Nanobody swaps against an M67 family metallopeptidase

The target is an M67 family metallopeptidase from an Omnitrophica bacterium.

Target sequence: MKPALPETWIKSIYTQAEAEYPKECCGMILGPKGKSGISRLRPCKNRQDDYHARDPENFPRSARAAYFIDPRELLEIQKEIRKTSEEIRIIYHSHVDAGAHFSEEDRRIAISEGEPTYPGVDYLVVSVIKGKATEMNLFLWDREKRDYRESSSARERWRISRNESELQR

Starting nanobody, numbered sequentially along the chain: QVQLVESGGGLVQPGGSLRLSCVASGFILGYIAVNWFRQAPGKEREFVAGVLFLNDKIYYADSVKGRFTVSRDDAKNTVYLQMNSLKPEDTGVYYCKRNPFHPNWDLWGQGTQVTVSS

A model of the two together, with the target as the first chain:
Amino acid sequence: MKPALPETWIKSIYTQAEAEYPKECCGMILGPKGKSGISRLRPCKNRQDDYHARDPENFPRSARAAYFIDPRELLEIQKEIRKTSEEIRIIYHSHVDAGAHFSEEDRRIAISEGEPTYPGVDYLVVSVIKGKATEMNLFLWDREKRDYRESSSARERWRISRNESELQR
Amino acid sequence: QVQLVESGGGLVQPGGSLRLSCVASGFILGYIAVNWFRQAPGKEREFVAGVLFLNDKIYYADSVKGRFTVSRDDAKNTVYLQMNSLKPEDTGVYYCKRNPFHPNWDLWGQGTQVTVSS
């Protein structure tokens, strides 16, 4: 599989992730319904801190360690994509001062009763270390394992293309 | 009060049909997923079919493809499971579940019995 993102979209996602640091960013990548490919980058608002403040029992993490796209924005997106004949292909978010791995919290959001919460949707995780986006990794549903697995071809392409001078060792 | 209520189960002969309903109260279905699960005697609960409203996509377990159809009526806040060509192995308690947009917001219905026998 070769999920290729346009370089301008990778840059836009990195810019969003760096601008929202030290909070996680989130958003979606859309594609045309019934066809292969991608069509649109759709940034979303991370409402985690708002829900954390109002309902800490159900939302125990802050936006430094979690993201939440709330029901109102999800409904707006559903209305948008019905008009444009699009569908959600990827949900992306960033990790603050952590690697681009698929965490236990990411799994709790993405998997329900051994099935994907959003069937057919892949996850893209962006690592932001000390305010600088360093890498992103794509995670795909594995029916056999009932878990998300890192896509090796996407990882190679995106990691290799990062300039090491941007990391500021 | 937030709940899901299943109905439409019953006793039916092999080859017959039933339509199950899952009615939501206290919330709107429009952006979440709703899934049907079943539990046969002596077996673990298994996924049957579901709808992701966000993408307008419907998913089926391999064992029911071509025989079962999921549909919805937004005005009645209801998801349906049309079950055709029923077999004895379809016997079990059928549950609808709201697939949460947050893991702490799970909601199950109470279940409705489907029995397929001569």

All structures and outcomes here are computed, not measured, and real binding may differ.

The first mutant swaps the binder's N to Y at position 99, in CDR3, and ranks worse than the starting design, which remains the baseline. N99 hydrogen bonds to target S112 and to the backbone of target T117. Tyrosine keeps a bond to S112 and adds one from its backbone to target Y118, but gives up the bond to T117. Binder L52, L54 and K97 also lose some packing, which suggests that fitting the ring disturbs the surrounding interface.

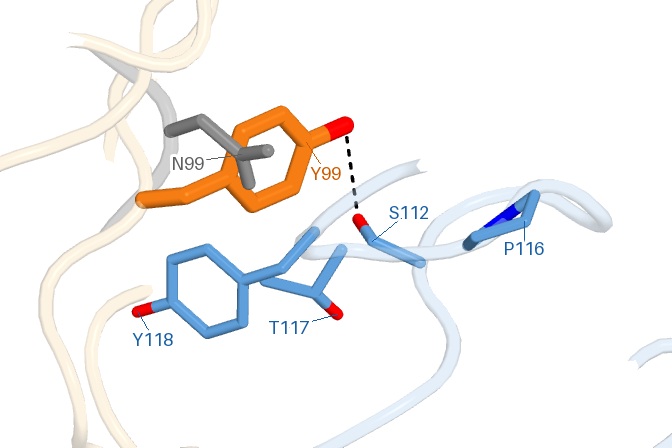
N to Y at position 99, with the old side chain gray, the new one orange, and target S112, P116, T117 and Y118 blue. Dashes in these pictures mark polar contacts in a single prediction; a bond that most other predictions lack is treated as absent in the text.

The next mutant combines Y to T at position 31 in CDR1 with F to L at 53, N to G at 55 and Y to P at 59 in CDR2. It is expected to be a far weaker binder. In the baseline, binder Y31 lies against target P71, L74 and L75, while binder F53, N55 and Y59 hydrogen bond to target Q78, I88 and P119, respectively. The mutant cannot be placed reliably on the target, so no single swap can be blamed.

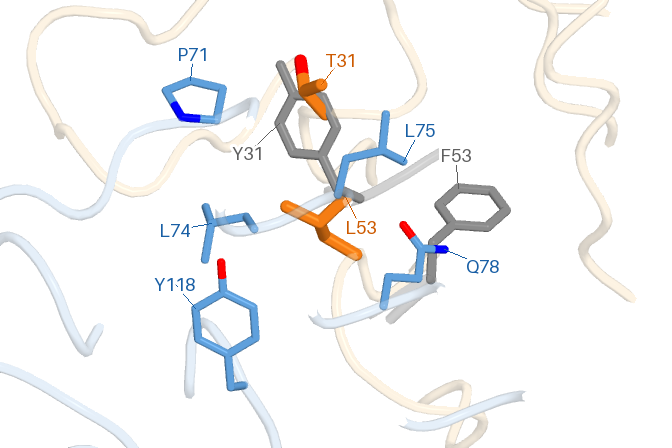
Y to T at position 31 and F to L at 53, with target P71, L74, L75, Q78 and Y118.

Swapping D to Y at position 56, in CDR2, gives a large predicted loss. The aspartate forms salt bridges with target K33 and R82, and with tyrosine there is no dependable binding arrangement. A bulky neutral ring is probably a poor substitute for a small acid beside these positive charges.

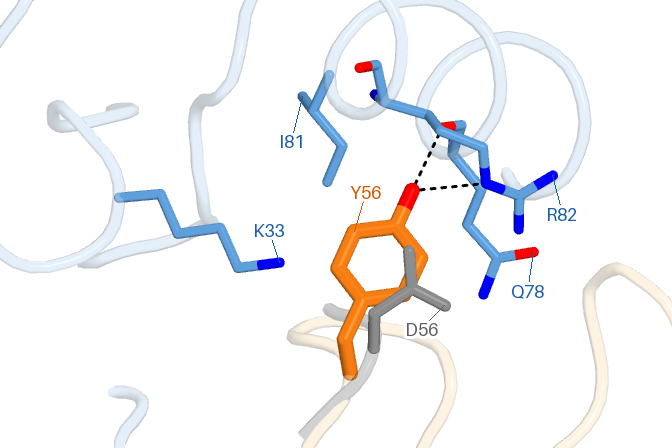
D to Y at position 56, with target K33, Q78, I81 and R82.

With P to S at position 100, in CDR3, the design ranks about the same, and the swap is not kept. Proline only grazes target S112 and T117, and serine only grazes T117. Elsewhere, binder I32 gains packing against target Y118, while binder G30 loses its bond to target Q78 and binder Y31 loses contact with target P71 and L74. These shifts may roughly cancel.

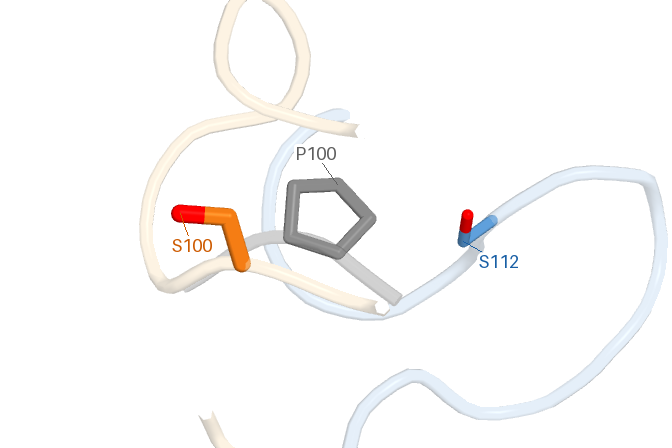
P to S at position 100, with target S112.

Another mutant carries Y to V at position 31, A to D at 33, K to N at 57 and N to L at 104, spread over all three CDRs. It ranks far worse. The swaps remove the ring that rests on target P71, L74 and L75, the lysine that pairs with target E87, and the amide that bonds to the backbone of target N58. They also put a charge where alanine brushes target T117. Any of these could matter, and the modelled complex is too uncertain to say which.

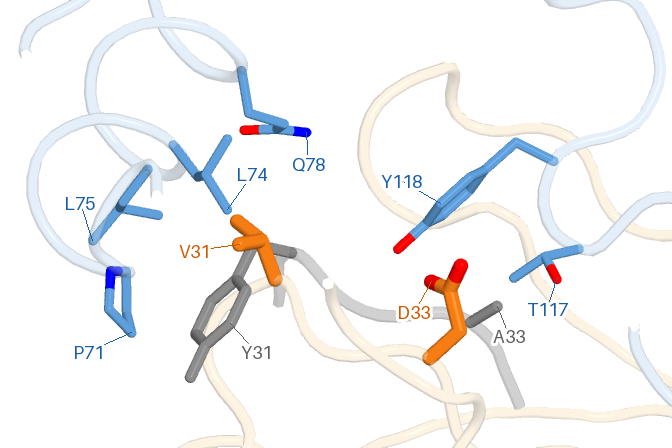
Y to V at position 31 and A to D at 33, with target P71, L74, L75, Q78, T117 and Y118.

Together, F to N at position 53, K to H at 57 and Y to V at 59 in CDR2, and K to E at 97 in CDR3, are predicted to diminish binding sharply. In the baseline, binder K57 and K97 form salt bridges with target E87 and E113, and binder F53 and Y59 bond to target Q78 and P119. The mutant has no trustworthy placement. An acid at 97 would plausibly repel target E113, but that swap is not tested alone.

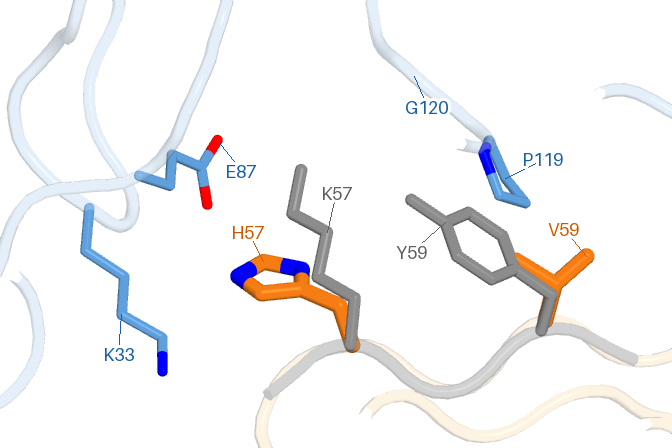
Y to V at position 59 and K to H at 57, laid onto the earlier design's pose, with target K33, E87, P119 and G120.

Swapping L to I at position 54, in CDR2, is predicted to boost binding, and this mutant becomes the baseline. Leucine sits in a largely hydrophobic patch formed by target L74, Q78, I88 and Y118. Isoleucine keeps those contacts and also reaches target I77. The side chains are the same size but branch at different points, so the gain probably comes from a closer fit of shape. It comes even though binder D56 loses its salt bridge with target R82.

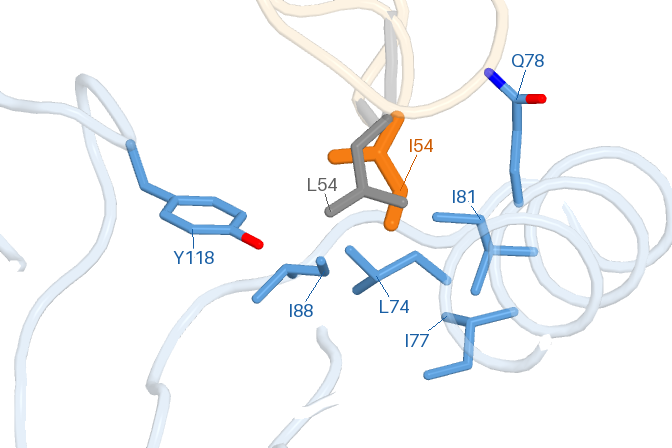
L to I at position 54, with target L74, I77, Q78, I81, I88 and Y118.

On this baseline, Y to H at position 31, L to D at 52, F to Y at 53 and D to S at 56 give a large predicted loss. Before these CDR1 and CDR2 swaps, binder L52 rests on target Y118 and P119, binder Y31 on target P71 and L74, and binder D56 pairs with target K33. Placing an acid against a nonpolar surface and removing one beside a lysine could both hurt, though there is no reliable structure in which to check.

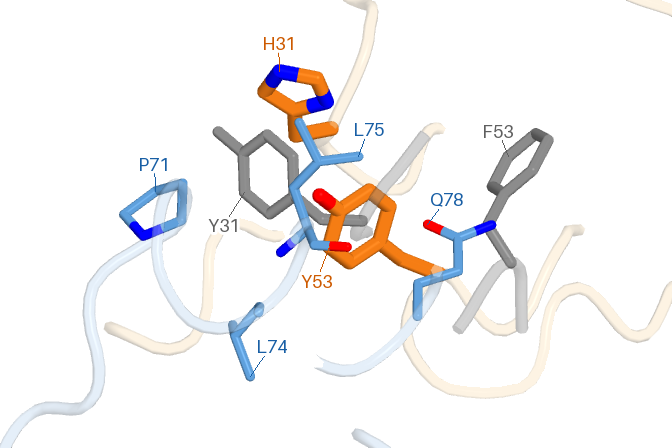
Y to H at position 31 and F to Y at 53, with target P71, L74, L75 and Q78.

The mutant with N to H at position 55, in CDR2, ranks far worse. Like asparagine, histidine lies against target E87 and I88 and hydrogen bonds to the I88 backbone, so its own contacts do not explain the result. The losses are elsewhere: binder L52 leaves target P119, binder D62 loses a salt bridge with target R143, and binder H102 loses its bond to the backbone of target N58. The larger ring may shift how the nanobody sits.

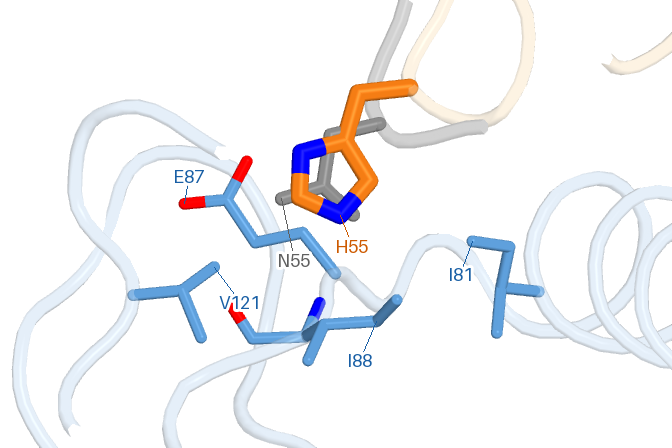
N to H at position 55, with target I81, E87, I88 and V121.

With N to E at position 55, the design is expected to be a much weaker binder. Its contacts cannot be modelled with confidence, but glutamate would bring a longer, negative side chain next to target E87. Taken with the histidine result, this suggests that the site suits a small neutral amide.

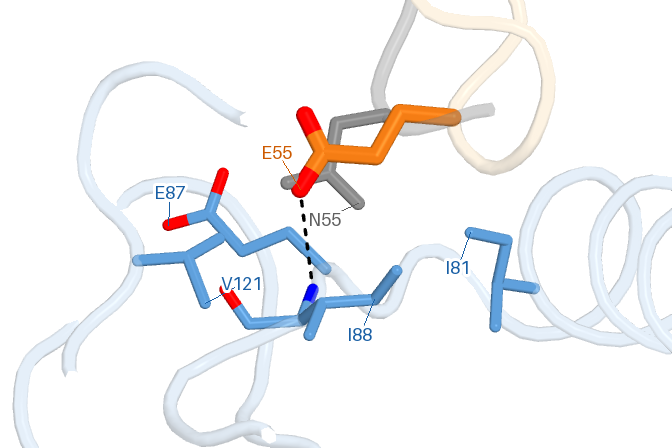
N to E at position 55, with target I81, E87, I88 and V121.

Swapping D to N at position 56 is predicted to diminish binding. The salt bridge with target K33 disappears, and asparagine only skims target K33 and R82, although binder N104 gains a hydrogen bond to target R108. Since asparagine has nearly the shape of aspartate, the missing charge is the likely cause.

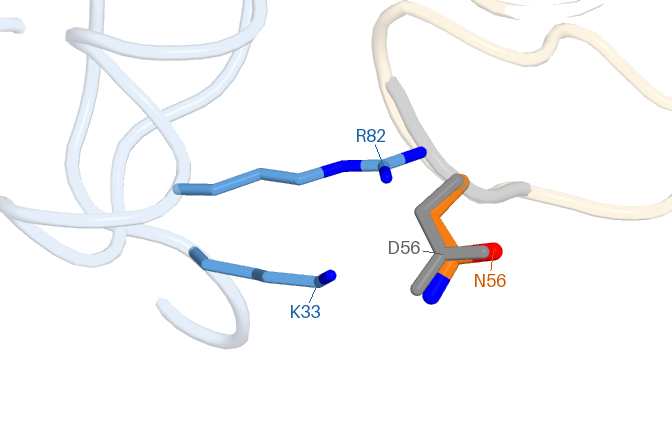
D to N at position 56, with target K33 and R82.

D to H at position 56 ranks far worse than the baseline. Histidine trades the salt bridge with target K33 for a hydrogen bond to target R82. Both rings tried here give larger predicted losses than asparagine, so added bulk seems to compound the loss of charge.

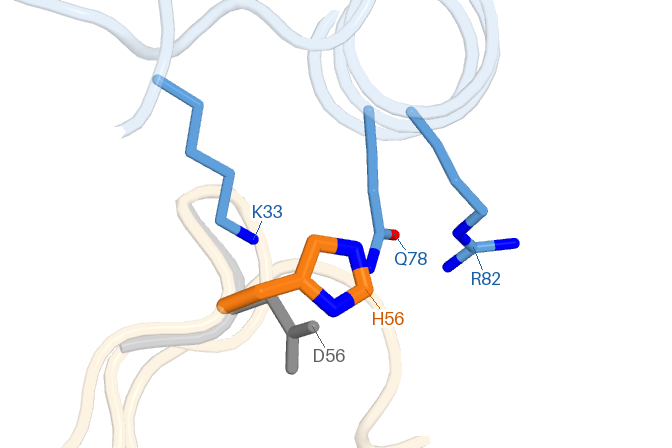
D to H at position 56, with target K33, Q78 and R82.

Swapping F to Y at position 101, in CDR3, leaves predicted binding essentially unchanged, and the baseline keeps phenylalanine. The ring moves from target L74, T117 and Y118 to target F68 and P71, and binder N99 gains a bond to the backbone of target P116. One set of mostly nonpolar contacts appears to stand in for the other.

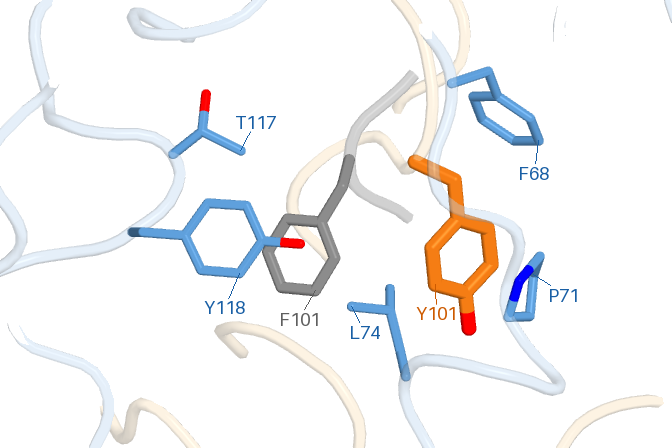
F to Y at position 101, with target F68, P71, L74, T117 and Y118.

A mutant with G to L at position 30, L to S at 52, I to V at 54 and F to V at 101 is expected to be a far weaker binder. In CDR1, L30 touches target P71 in place of glycine's backbone bond to target Q78. In CDR2, S52 keeps only a faint contact with target P119, and V54 holds target Y118 but none of the rest of its patch. Binder V101 shifts to target F68 and P71. Thinner hydrophobic packing is a plausible cause, though the swaps cannot be separated.

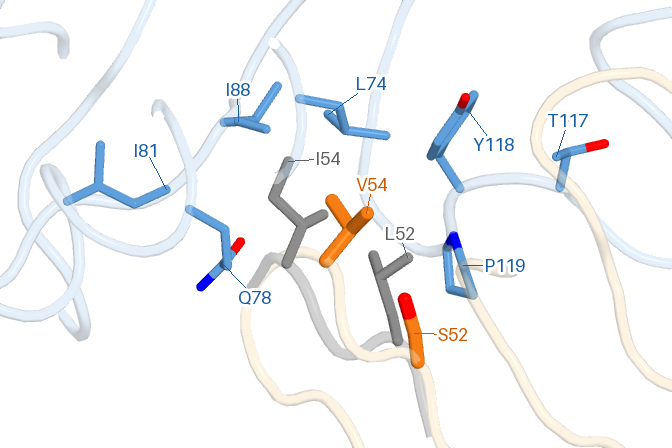
I to V at position 54 and L to S at 52, with target L74, Q78, I81, I88, T117, Y118 and P119.

Combining L to S at position 29 and V to M at 34 in CDR1 with P to S at 100 and H to N at 102 in CDR3 gives a predicted gain, and all four swaps join the baseline. Binder S29 just brushes target P71 and L75, while M34 and S100 make no consistent contact. Binder N102, like histidine, bonds to the backbone of target N58 and rests on target F59 and F68. Elsewhere, binder I32 gains target Y118 and binder F101 gains target Y67 and I69, while binder G30 loses its bond to target Q78 and binder K97 its packing on target E113. The benefit may be an indirect effect of loop shape, and no one swap can take the credit.

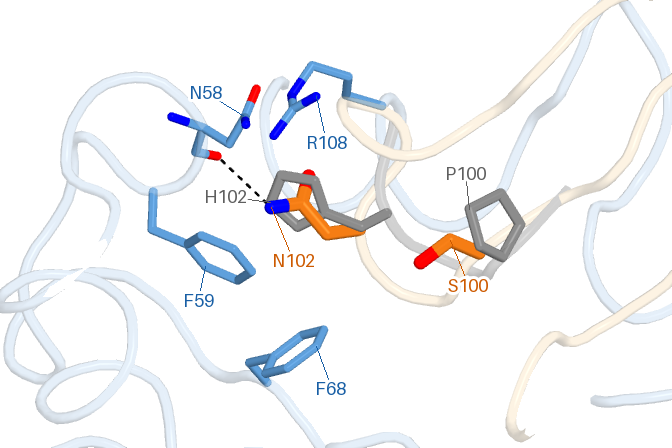
H to N at position 102 and P to S at 100, with target N58, F59, F68 and R108.

Repeated on the new baseline, N to Y at position 99 ranks far worse. Asparagine here hydrogen bonds to target S112, and the tyrosine mutant finds no convincing position on the target. As before, the ring may be too large to fit without disturbing its neighbours.

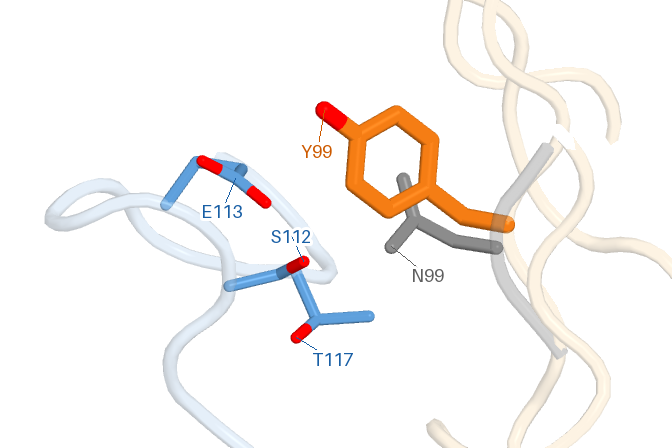
N to Y at position 99, with target S112, E113 and T117.

Swapping F to G at position 53, in CDR2, gives a large predicted loss. F53 bonds to target Q78 through its backbone, whereas glycine makes only glancing contact with target Q78 and R82. New contacts elsewhere, including a salt bridge from binder D56 to target R82, do not compensate. Glycine could in principle make the same backbone bond, so the phenylalanine probably helps hold the loop in shape.

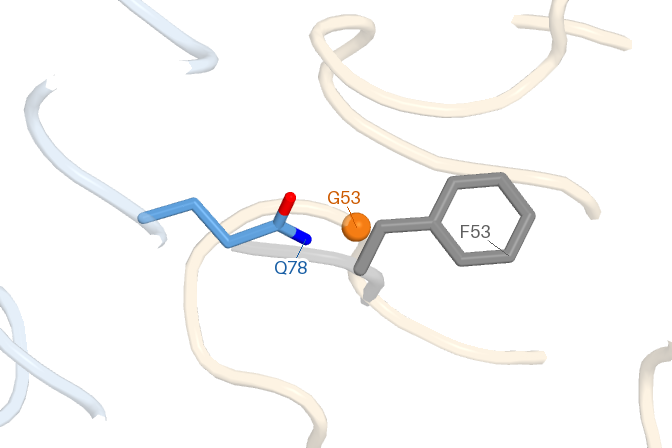
F to G at position 53, with target Q78.

The best design overall carries L to S at position 29, V to M at 34, L to I at 54, P to S at 100 and H to N at 102. It ranks far better than the start, and its interface is predicted with confidence.

Final sequence: QVQLVESGGGLVQPGGSLRLSCVASGFISGYIAMNWFRQAPGKEREFVAGVLFINDKIYYADSVKGRFTVSRDDAKNTVYLQMNSLKPEDTGVYYCKRNSFNPNWDLWGQGTQVTVSS

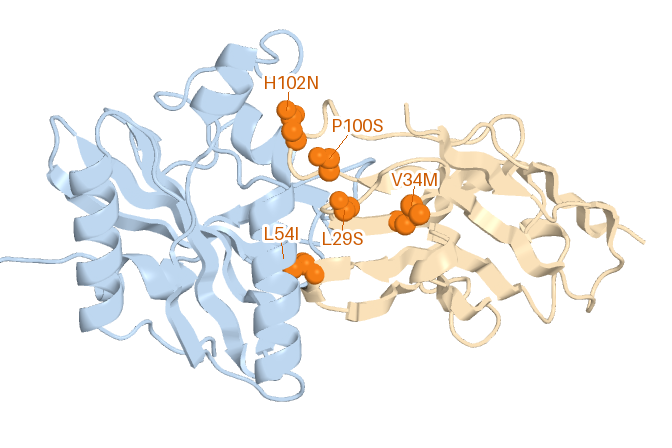
The whole final complex, with the target pale blue, the binder pale orange and the side chains that differ from the start as orange spheres.

The predictions favor a binder whose CDR2 fits the target's hydrophobic surface closely, with isoleucine at 54 against target I77, Q78 and I88, and leucine at 52 on target Y118 and P119. Around these they favor phenylalanine at 53, asparagine at 55 bonded to the backbone of target I88, and aspartate at 56, although its salt bridges are not among the final contacts. Binder K57 and K97 pair with target E87 and E113, and binder Y59 bonds to the backbone of target P119, but none of these is tested alone.

In CDR3, the predictions favor a small amide at 99 for target S112 and accept either phenylalanine or tyrosine at 101. Binder F101, N102 and W105 together cover the aromatic surface around target F59 and F68. The swaps to avoid are rings at 55, 56 or 99, glutamate at 55, loss of the charge at 56, glycine at 53, and combinations that replace several CDR2 contact residues at once.